Mutating a minibinder against a bacterial DNA methylase

The surface that the binder covered on this bacterial DNA methylase was made of helices and neighboring loops, with exposed hydrophobic side chains set among charged ones.

Target sequence: MKIAYADPPYIGCAHLYRDRPDYAGEVDHAALIDRLERDYDGWILHAAATPRSFALLAPLVKPTGARWMAWVKGSAAFKRNVPVAYAWEPVIVKPARKHAVSKRLVLRDWVQESIALRRGLTGAKPEAVCHWAFEMAAARPEDRLDDLFPGTGAVTAAWHTWQRKFTLPDDLQPALPPSDSARRGRSRLRNPS

Starting binder, 80 residues: MTPEELYDLLRRIGDPRERARRFLEAARRNDPEIAALPLEEAVDVIADLLEAVARGEIDPFSMYYQLRMFARDREGLDRR

A model of the two together, with the target as the first chain:
Amino acid sequence: MKIAYADPPYIGCAHLYRDRPDYAGEVDHAALIDRLERDYDGWILHAAATPRSFALLAPLVKPTGARWMAWVKGSAAFKRNVPVAYAWEPVIVKPARKHAVSKRLVLRDWVQESIALRRGLTGAKPEAVCHWAFEMAAARPEDRLDDLFPGTGAVTAAWHTWQRKFTLPDDLQPALPPSDSARRGRSRLRNPS
Amino acid sequence: MTPEELYDLLRRIGDPRERARRFLEAARRNDPEIAALPLEEAVDVIADLLEAVARGEIDPFSMYYQLRMFARDREGLDRR
Repeated sequence: MKIAYADPPYIGCAHLYRDRPDYAGEVDHAALIDRLERDYDGWILHAAATPRSFALLAPLVKPTGARWMAWVKGSAAFKRNVPVAYAWEPVIVKPARKHAVSKRLVLRDWVQESIALRRGLTGAKPEAVCHWAFEMAAARPEDRLDDLFPGTGAVTAAWHTWQRKFTLPDDLQPALPPSDSARRGRSRLRNPS
Repeated sequence: MTPEELYDLLRRIGDPRERARRFLEAARRNDPEIAALPLEEAVDVIADLLEAVARGEIDPFSMYYQLRMFARDREGLDRR
């Protein structure tokens, strides 16, 4: 399946990126969501948690059936002169396929992860947030991911590390306690149905 | 190998809990977060998921995916 990851400049914030080599002004979110719905089986869209952002996006998102999920940032202490910090953002997700149901595990429509300040990369999404978003989109390792606003390439890098987590060792006999592997049964347990 | 390939290999083991241990040992070699889980808790989670696969409720990829999500949620709790 094809999955899009869209992390555009937040609504009203494009001017903060005008000095970047890939600057293209404000994003037409109606056109973006139309493209996501037309060209992809599933998609992920980051947005700001502002009234303007919700007011613009809510009528565009409603007909898609996508869900509003949340990235809860840890300490978001970088906001000068803002006594109530913006410490979370919506992540809008349309799954590429139906999630499997299990009584053992209930998936959560939120992730808690601090912003990636330690890398010196402003605005880069943390790997754990990307991995969570892929999983909310019901991604599989064989899917194609298109990073529509790549910036530093953090999403594509996270996709590759995520895919590797679903490739198990090519060892036909996983390591076991030696006492189990030392049992030599004359009856064969290994073959075949 | 894929989770489907490993499941097909291991379902020939008659004991469900032994299947779970064998699957877990492959998964622990592949993923540090799964390797950090308490062994008996991880075996219990996999055994339950393997039964759900056997009932046709989920596939082996979804089972392994849910094991990874369980391990991540537990790692996040330990960071508090």

All structures and binding effects described here were predicted by computation, not measured. Each mutant carried one mutation in the binder and was compared with the parent, the best design up to that point.

The first mutation, E25A, removed a glutamate in the binder's second helix that had no persistent contact with the target. Predicted affinity was essentially unchanged, and the starting design remained the parent. The pose moved, but alanine made no lasting contact either, suggesting that the interface had little use for this side chain.

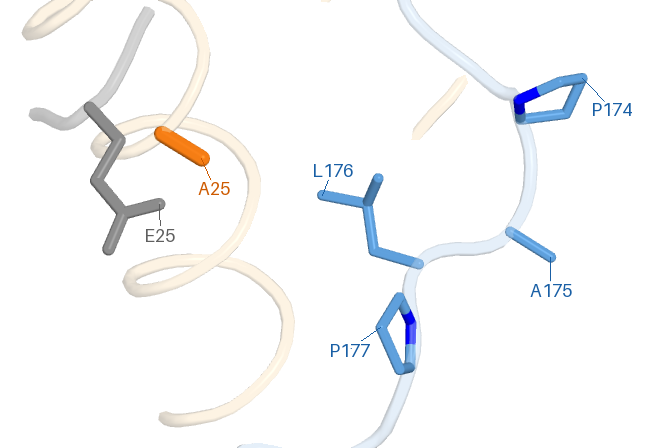
E25A near target residues Pro174 to Pro177, with the old side chain in gray, the new one in orange and the target's residues in blue. Dashes in these pictures mark polar contacts in a single prediction; a bond that most other predictions lack is treated as absent in the text.

D59W replaced a loop aspartate that formed a salt bridge with the target's Arg140. The mutation was predicted to destabilize the complex severely, and the mutant could not be placed reliably on the target. Tryptophan cannot supply the negative charge, and its bulk may also have been hard to accommodate.

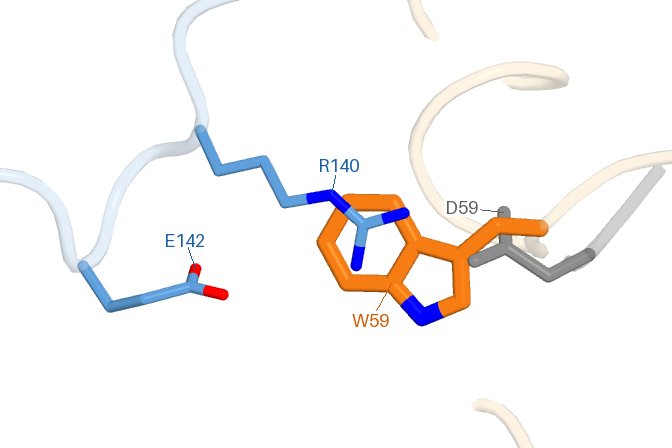
D59W, laid onto the parent's pose, beside the target's Arg140 and Glu142.

Nearby, in the binder's fifth helix, Phe61 lay against the target's Arg140, Pro141 and Phe166. With F61E, predicted affinity fell, and no dependable binding arrangement emerged. Although glutamate might in principle pair with the arginine, this site probably needed a nonpolar surface to cover the proline and phenylalanine.

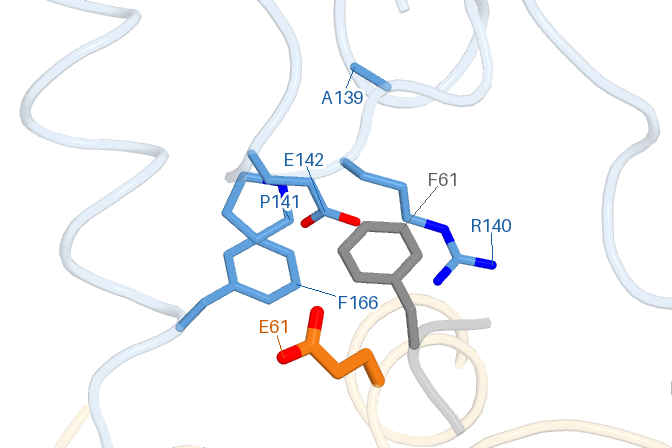
F61E with the target's Arg140, Pro141 and Phe166.

R11A shortened an arginine in the binder's first helix that made no regular contact with the target. Predicted affinity rose, and this mutant became the parent. The alanine only grazed the target's Arg184 and Ser187, but the binder settled differently. Its Asn30 gave up a hydrogen bond to the backbone of target Lys165 and a contact with Leu168, packing against the lysine instead, while binder Asp31 gained packing and a salt bridge with that same lysine. The benefit was probably indirect.

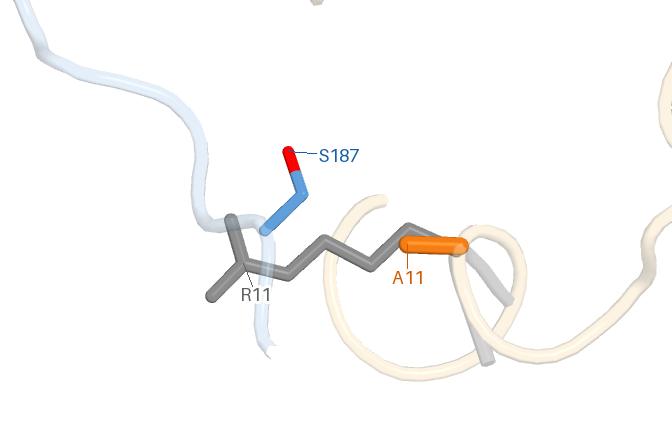
R11A near the target's Ser187, with the old binder laid onto the new pose.

In the second helix, binder Arg22 brushed the target's Ala175 and Leu176. R22Q was predicted to destabilize the complex greatly. Glutamine kept only a faint contact with Ala175, and the binder shifted, losing the salt bridge from its Asp31 to target Lys165 and the packing of its Pro3 on target Phe166. The arginine may have helped to set the pose, since its own contacts seemed too light to explain the loss.

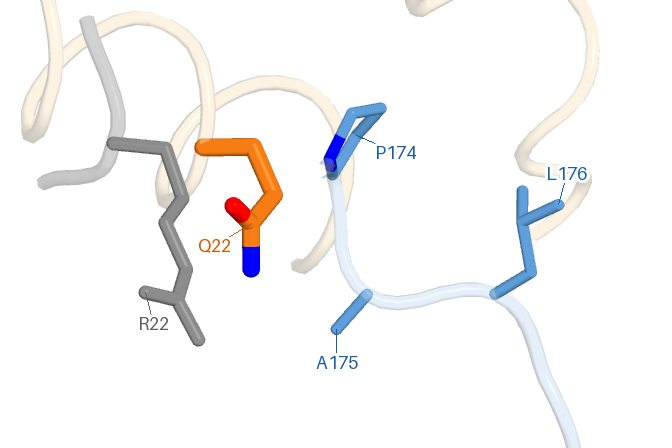
R22Q beside the target's Pro174, Ala175 and Leu176.

E57D kept the charge but shortened a loop side chain that lightly touched the target's Ala100 and Val101. Predicted affinity fell. Aspartate made no sustained contact, and in the altered pose binder Asp31 separated from target Lys165, although the binder gained hydrogen bonds to that lysine's backbone. Reach may have mattered here as well as charge.

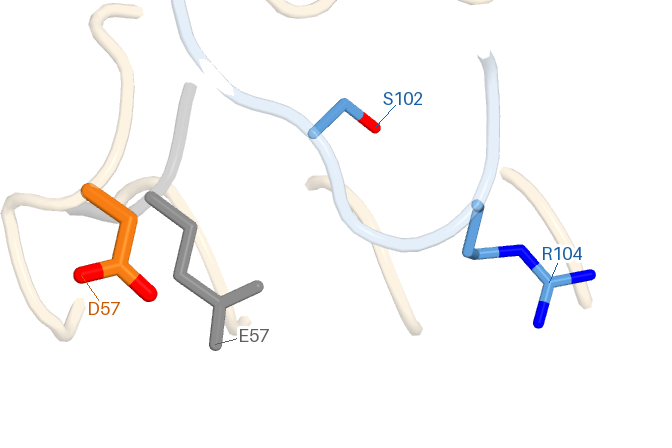
E57D with the target's Ser102 and Arg104.

Binder Arg29, in the second helix, rested on the target's Pro169 and formed a salt bridge with Asp171. R29A left predicted affinity about where it was, and the parent was retained. Alanine still met the proline, and the lost salt bridge appeared to be worth little, as is common for ion pairs exposed to water.

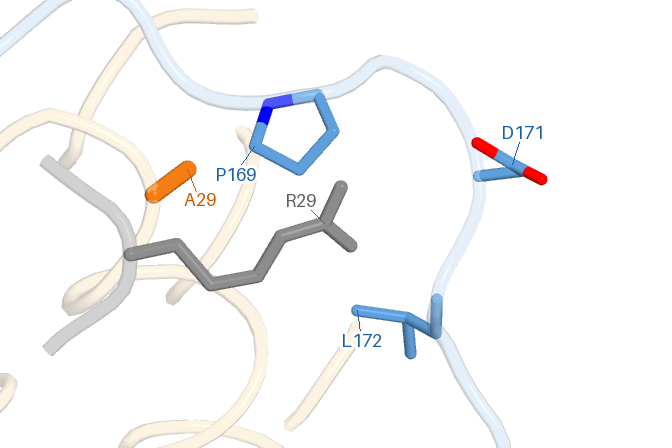
R29A with the target's Pro169, Asp171 and Leu172.

R68K exchanged one positive residue for another in the fifth helix. The arginine paired with the target's Glu135 and packed against Phe166 and Lys165, despite sharing the latter's charge. Predicted affinity fell steeply. Lysine retained only the packing on Lys165, and the binder moved, breaking the salt bridge made by its Asp31. Arginine's longer side chain and flat guanidinium group were probably better able to engage the glutamate and the aromatic ring together.

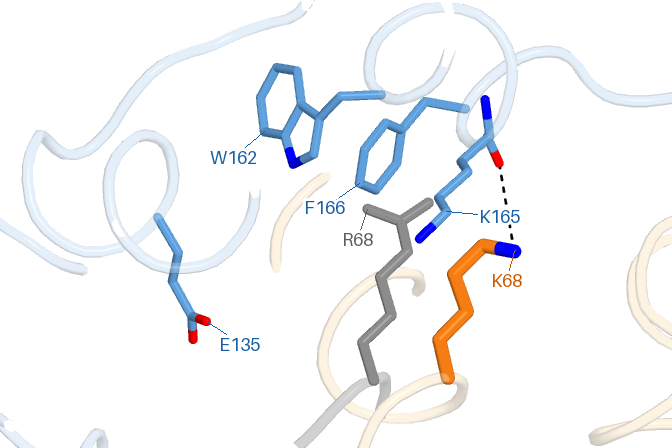
R68K among the target's Glu135, Trp162, Lys165 and Phe166.

R19E reversed a charge in the binder's second helix, at a position with no consistent target contact. A large destabilization was predicted, and the mutant had no well-defined position on the target. Interface contacts did not explain this, though the arginine may have supported the binder's own fold or charge balance.

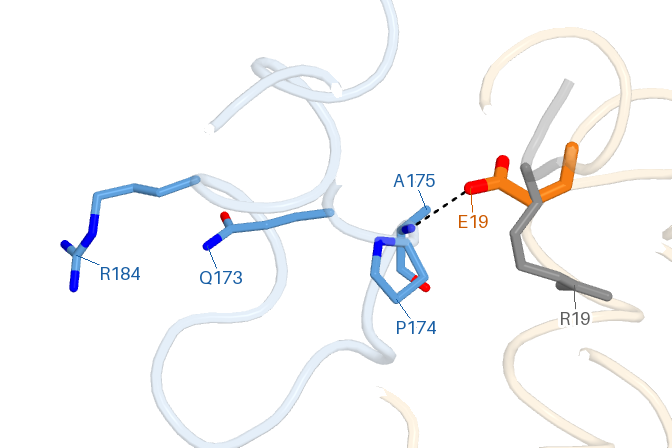
R19E near the target's Gln173, Pro174, Ala175 and Arg184.

E75Q neutralized a glutamate in the fifth helix that likewise had no stable partner on the target. Predicted affinity rose sharply, making R11A+E75Q the parent. Glutamine made no lasting contact itself, but binder Glu57 now packed against target Ser102, and binder Ile58 and Ser62 against target Leu105. Removing the charge may have helped the binder seat itself along this loop, although the contacts did not show how.

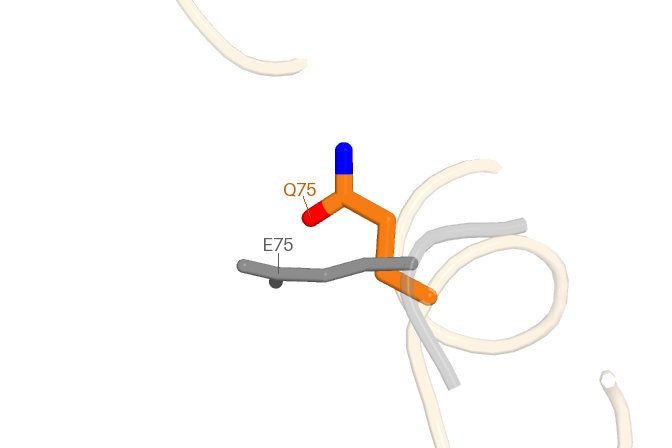
E75Q, with no target residue close enough to be drawn.

R22Q was then made in this parent, where the arginine lay against the target's Gln173. Predicted affinity fell substantially. Glutamine met Pro174 instead, and as the binder shifted it gained contacts with target Leu168 but lost those between its Glu57 and target Ser102. In both backgrounds the mutation disturbed distant contacts, supporting the idea that Arg22 helped orient the binder.

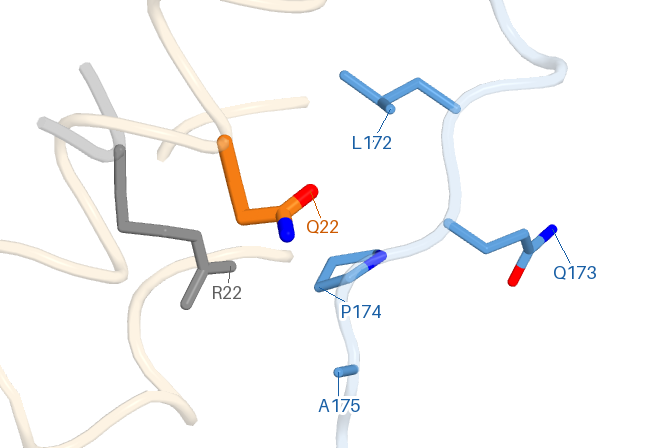
R22Q beside target residues Leu172 to Ala175.

L10M altered a first-helix leucine that had no enduring contact with the target. The mutation was predicted to destabilize the complex markedly. Methionine and the neighboring binder Leu9 both reached target Leu176, but in the new pose binder Pro3 left target Phe166 and binder Asp31 no longer packed on target Lys165. The new hydrophobic contacts apparently did not repay what the rearrangement cost.

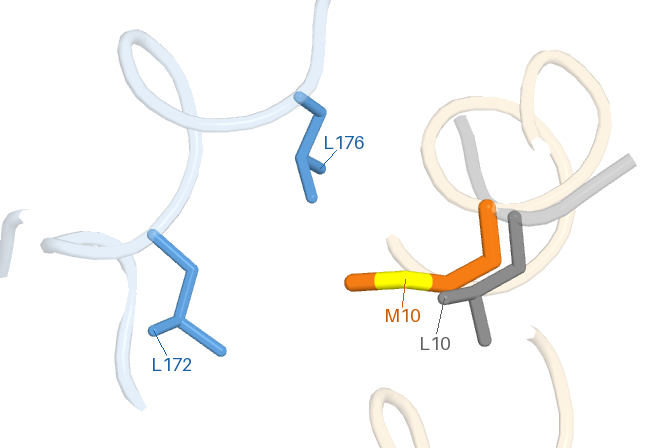
L10M near the target's Leu172 and Leu176, with the old binder laid onto the new pose.

In the binder's fourth helix, Ala52 just reached the target's Arg104. A52K brought a large fall in predicted affinity. Lysine only skimmed Ser102 and Arg104, while binder Glu57 lost its hydrogen bond and packing with the serine. A long, positive side chain probably crowded this loop and repelled its arginine.

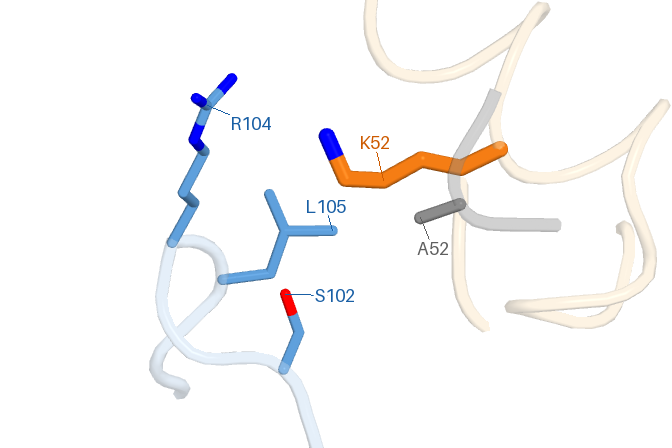
A52K with the target's Ser102, Arg104 and Leu105.

Y65E replaced a fifth-helix tyrosine that packed against the target's His99, Leu107, Glu135 and Ala138 and hydrogen-bonded to the backbone of Ala139. Predicted affinity fell drastically, and no credible bound structure was obtained. Glutamate presumably could not fill the ring's space, and it would have put a negative charge beside Glu135.

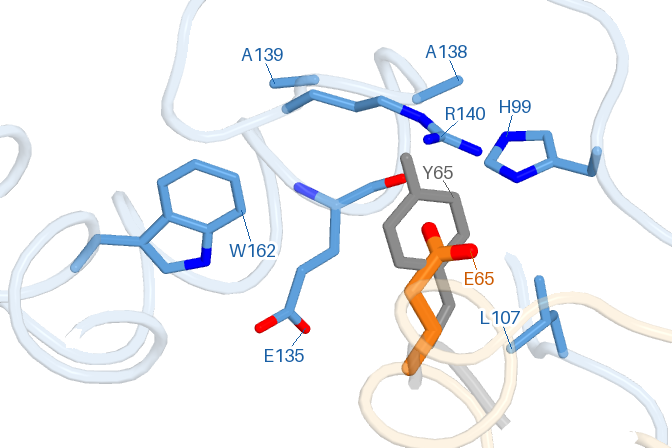
Y65E among the target's His99, Leu107, Glu135, Ala138 and Ala139.

R68D reversed the charge of the binder arginine that spanned the target's Glu135, Lys165 and Phe166. The complex was predicted to be strongly destabilized. Aspartate formed a salt bridge with Lys165 but sat near the like-charged Glu135, and the pose changed, separating binder Glu33 from that lysine. Both replacements at this position had lost the Glu135 pairing and the Phe166 packing, so these probably mattered more than the charge on Lys165.

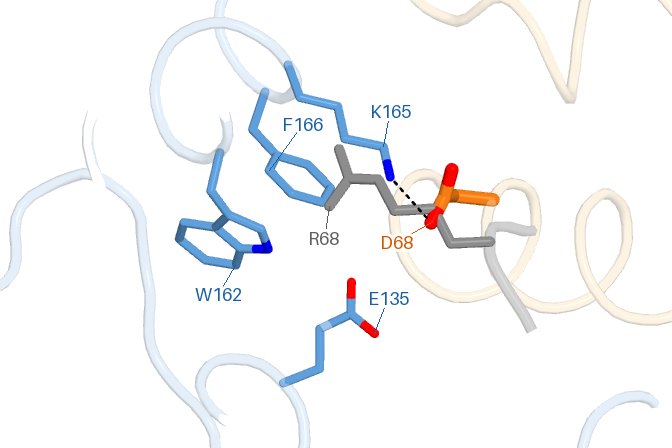
R68D with the target's Glu135, Trp162, Lys165 and Phe166.

Binder Asn30, in the second helix, hydrogen-bonded to the backbone of the target's Thr167. With N30D, predicted affinity fell heavily, and the binding mode became uncertain. Aspartate is almost the same shape as asparagine, so the likely difficulty was its charge, which is costly to shield from water and unfavorable near backbone carbonyls.

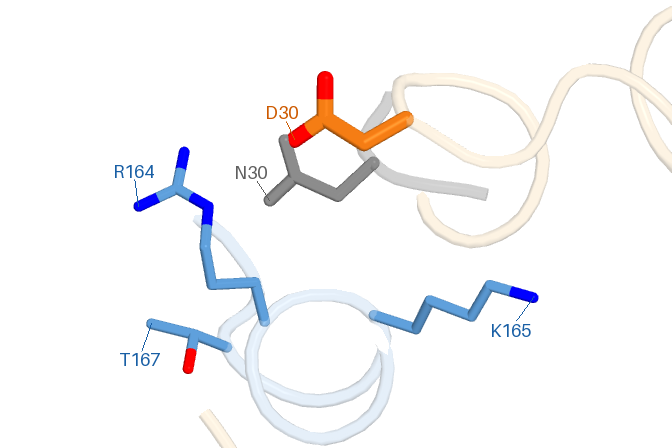
N30D, laid onto the parent's pose, beside the target's Arg164, Lys165 and Thr167.

P3T replaced a proline in the binder's first helix that rested against the target's Phe166. This was predicted to destabilize the complex. Threonine hardly reached the ring, and binder Glu57 lost its links to target Ser102 and Arg104, although other binder residues gained contacts along that loop. Proline's rigid, nonpolar ring probably suited the aromatic surface better.

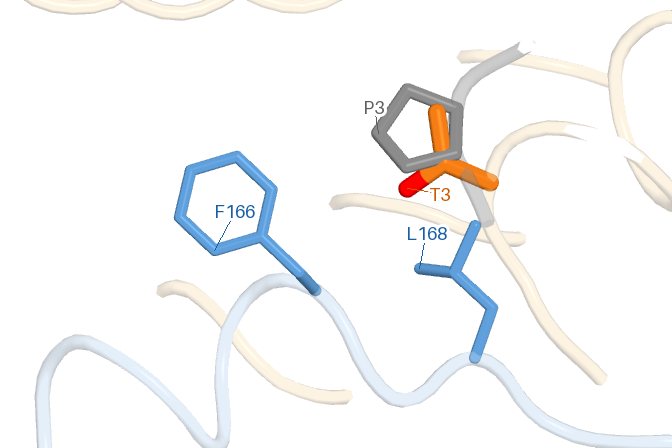
P3T with the target's Phe166 and Leu168.

N30V put a branched, nonpolar side chain in place of the asparagine that bonded to the backbone of target Thr167. Predicted affinity rose, and the mutation was kept. Valine packed against the target's Lys165 and Pro169. Binder Phe23 also met target Leu168, binder Tyr65 met target Phe166, and binder Tyr64 bonded to the backbone of target Lys165, while packing by binder Ile58 and Arg68 was partly lost. The asparagine's hydrogen bond thus seemed dispensable when packing took its place, consistent with charge having been the problem in N30D.

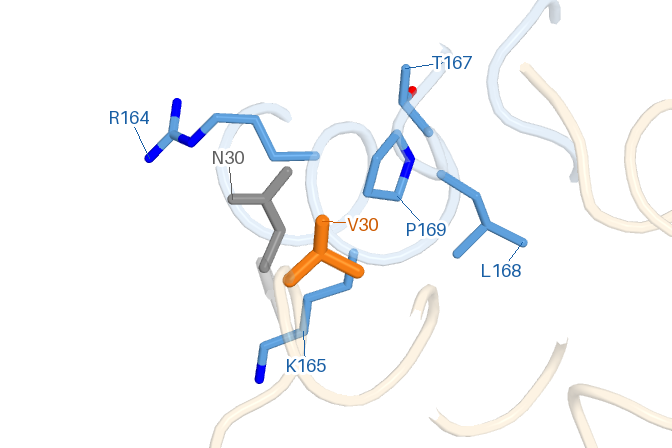
N30V with the target's Arg164, Lys165, Thr167, Leu168 and Pro169.

The best design was R11A+N30V+E75Q, with a confidently modelled interface and a predicted affinity far above that of the starting binder.

Final sequence: MTPEELYDLLARIGDPRERARRFLEAARRVDPEIAALPLEEAVDVIADLLEAVARGEIDPFSMYYQLRMFARDRQGLDRR

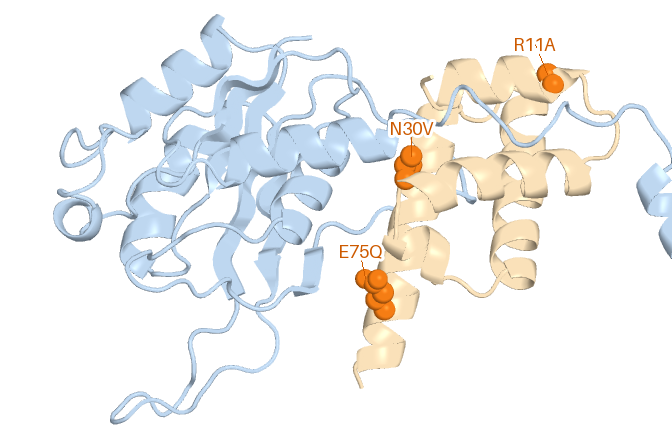
The final complex, with the target in pale blue, the binder in pale orange and the side chains changed by R11A+N30V+E75Q as orange spheres.

For this target, the predictions favored an interface built around the binder's fifth helix, with aromatic rings at position 61 over the target's Pro141 and Phe166 and at position 65 against its Leu107 and Ala138. They favored arginine at 68 to reach target Glu135 and Phe166, and aspartate at 59 facing target Arg140. Around this center, they preferred a small nonpolar residue at 30, proline at 3, the longer glutamate at 57 and a small side chain at 52. Away from the main contacts, alanine at 11 and glutamine at 75 were favored, as was keeping Leu10, Arg19 and Arg22, while positions 25 and 29 tolerated alanine.

The changes to avoid, by these predictions, were negative charge at binder positions 19, 30, 61, 65 and 68, a bulky aromatic residue at 59, and a long positive side chain facing the target's Arg104. Even conservative substitutions were disfavored where they shortened a side chain's reach or drew the binder away from its existing contacts.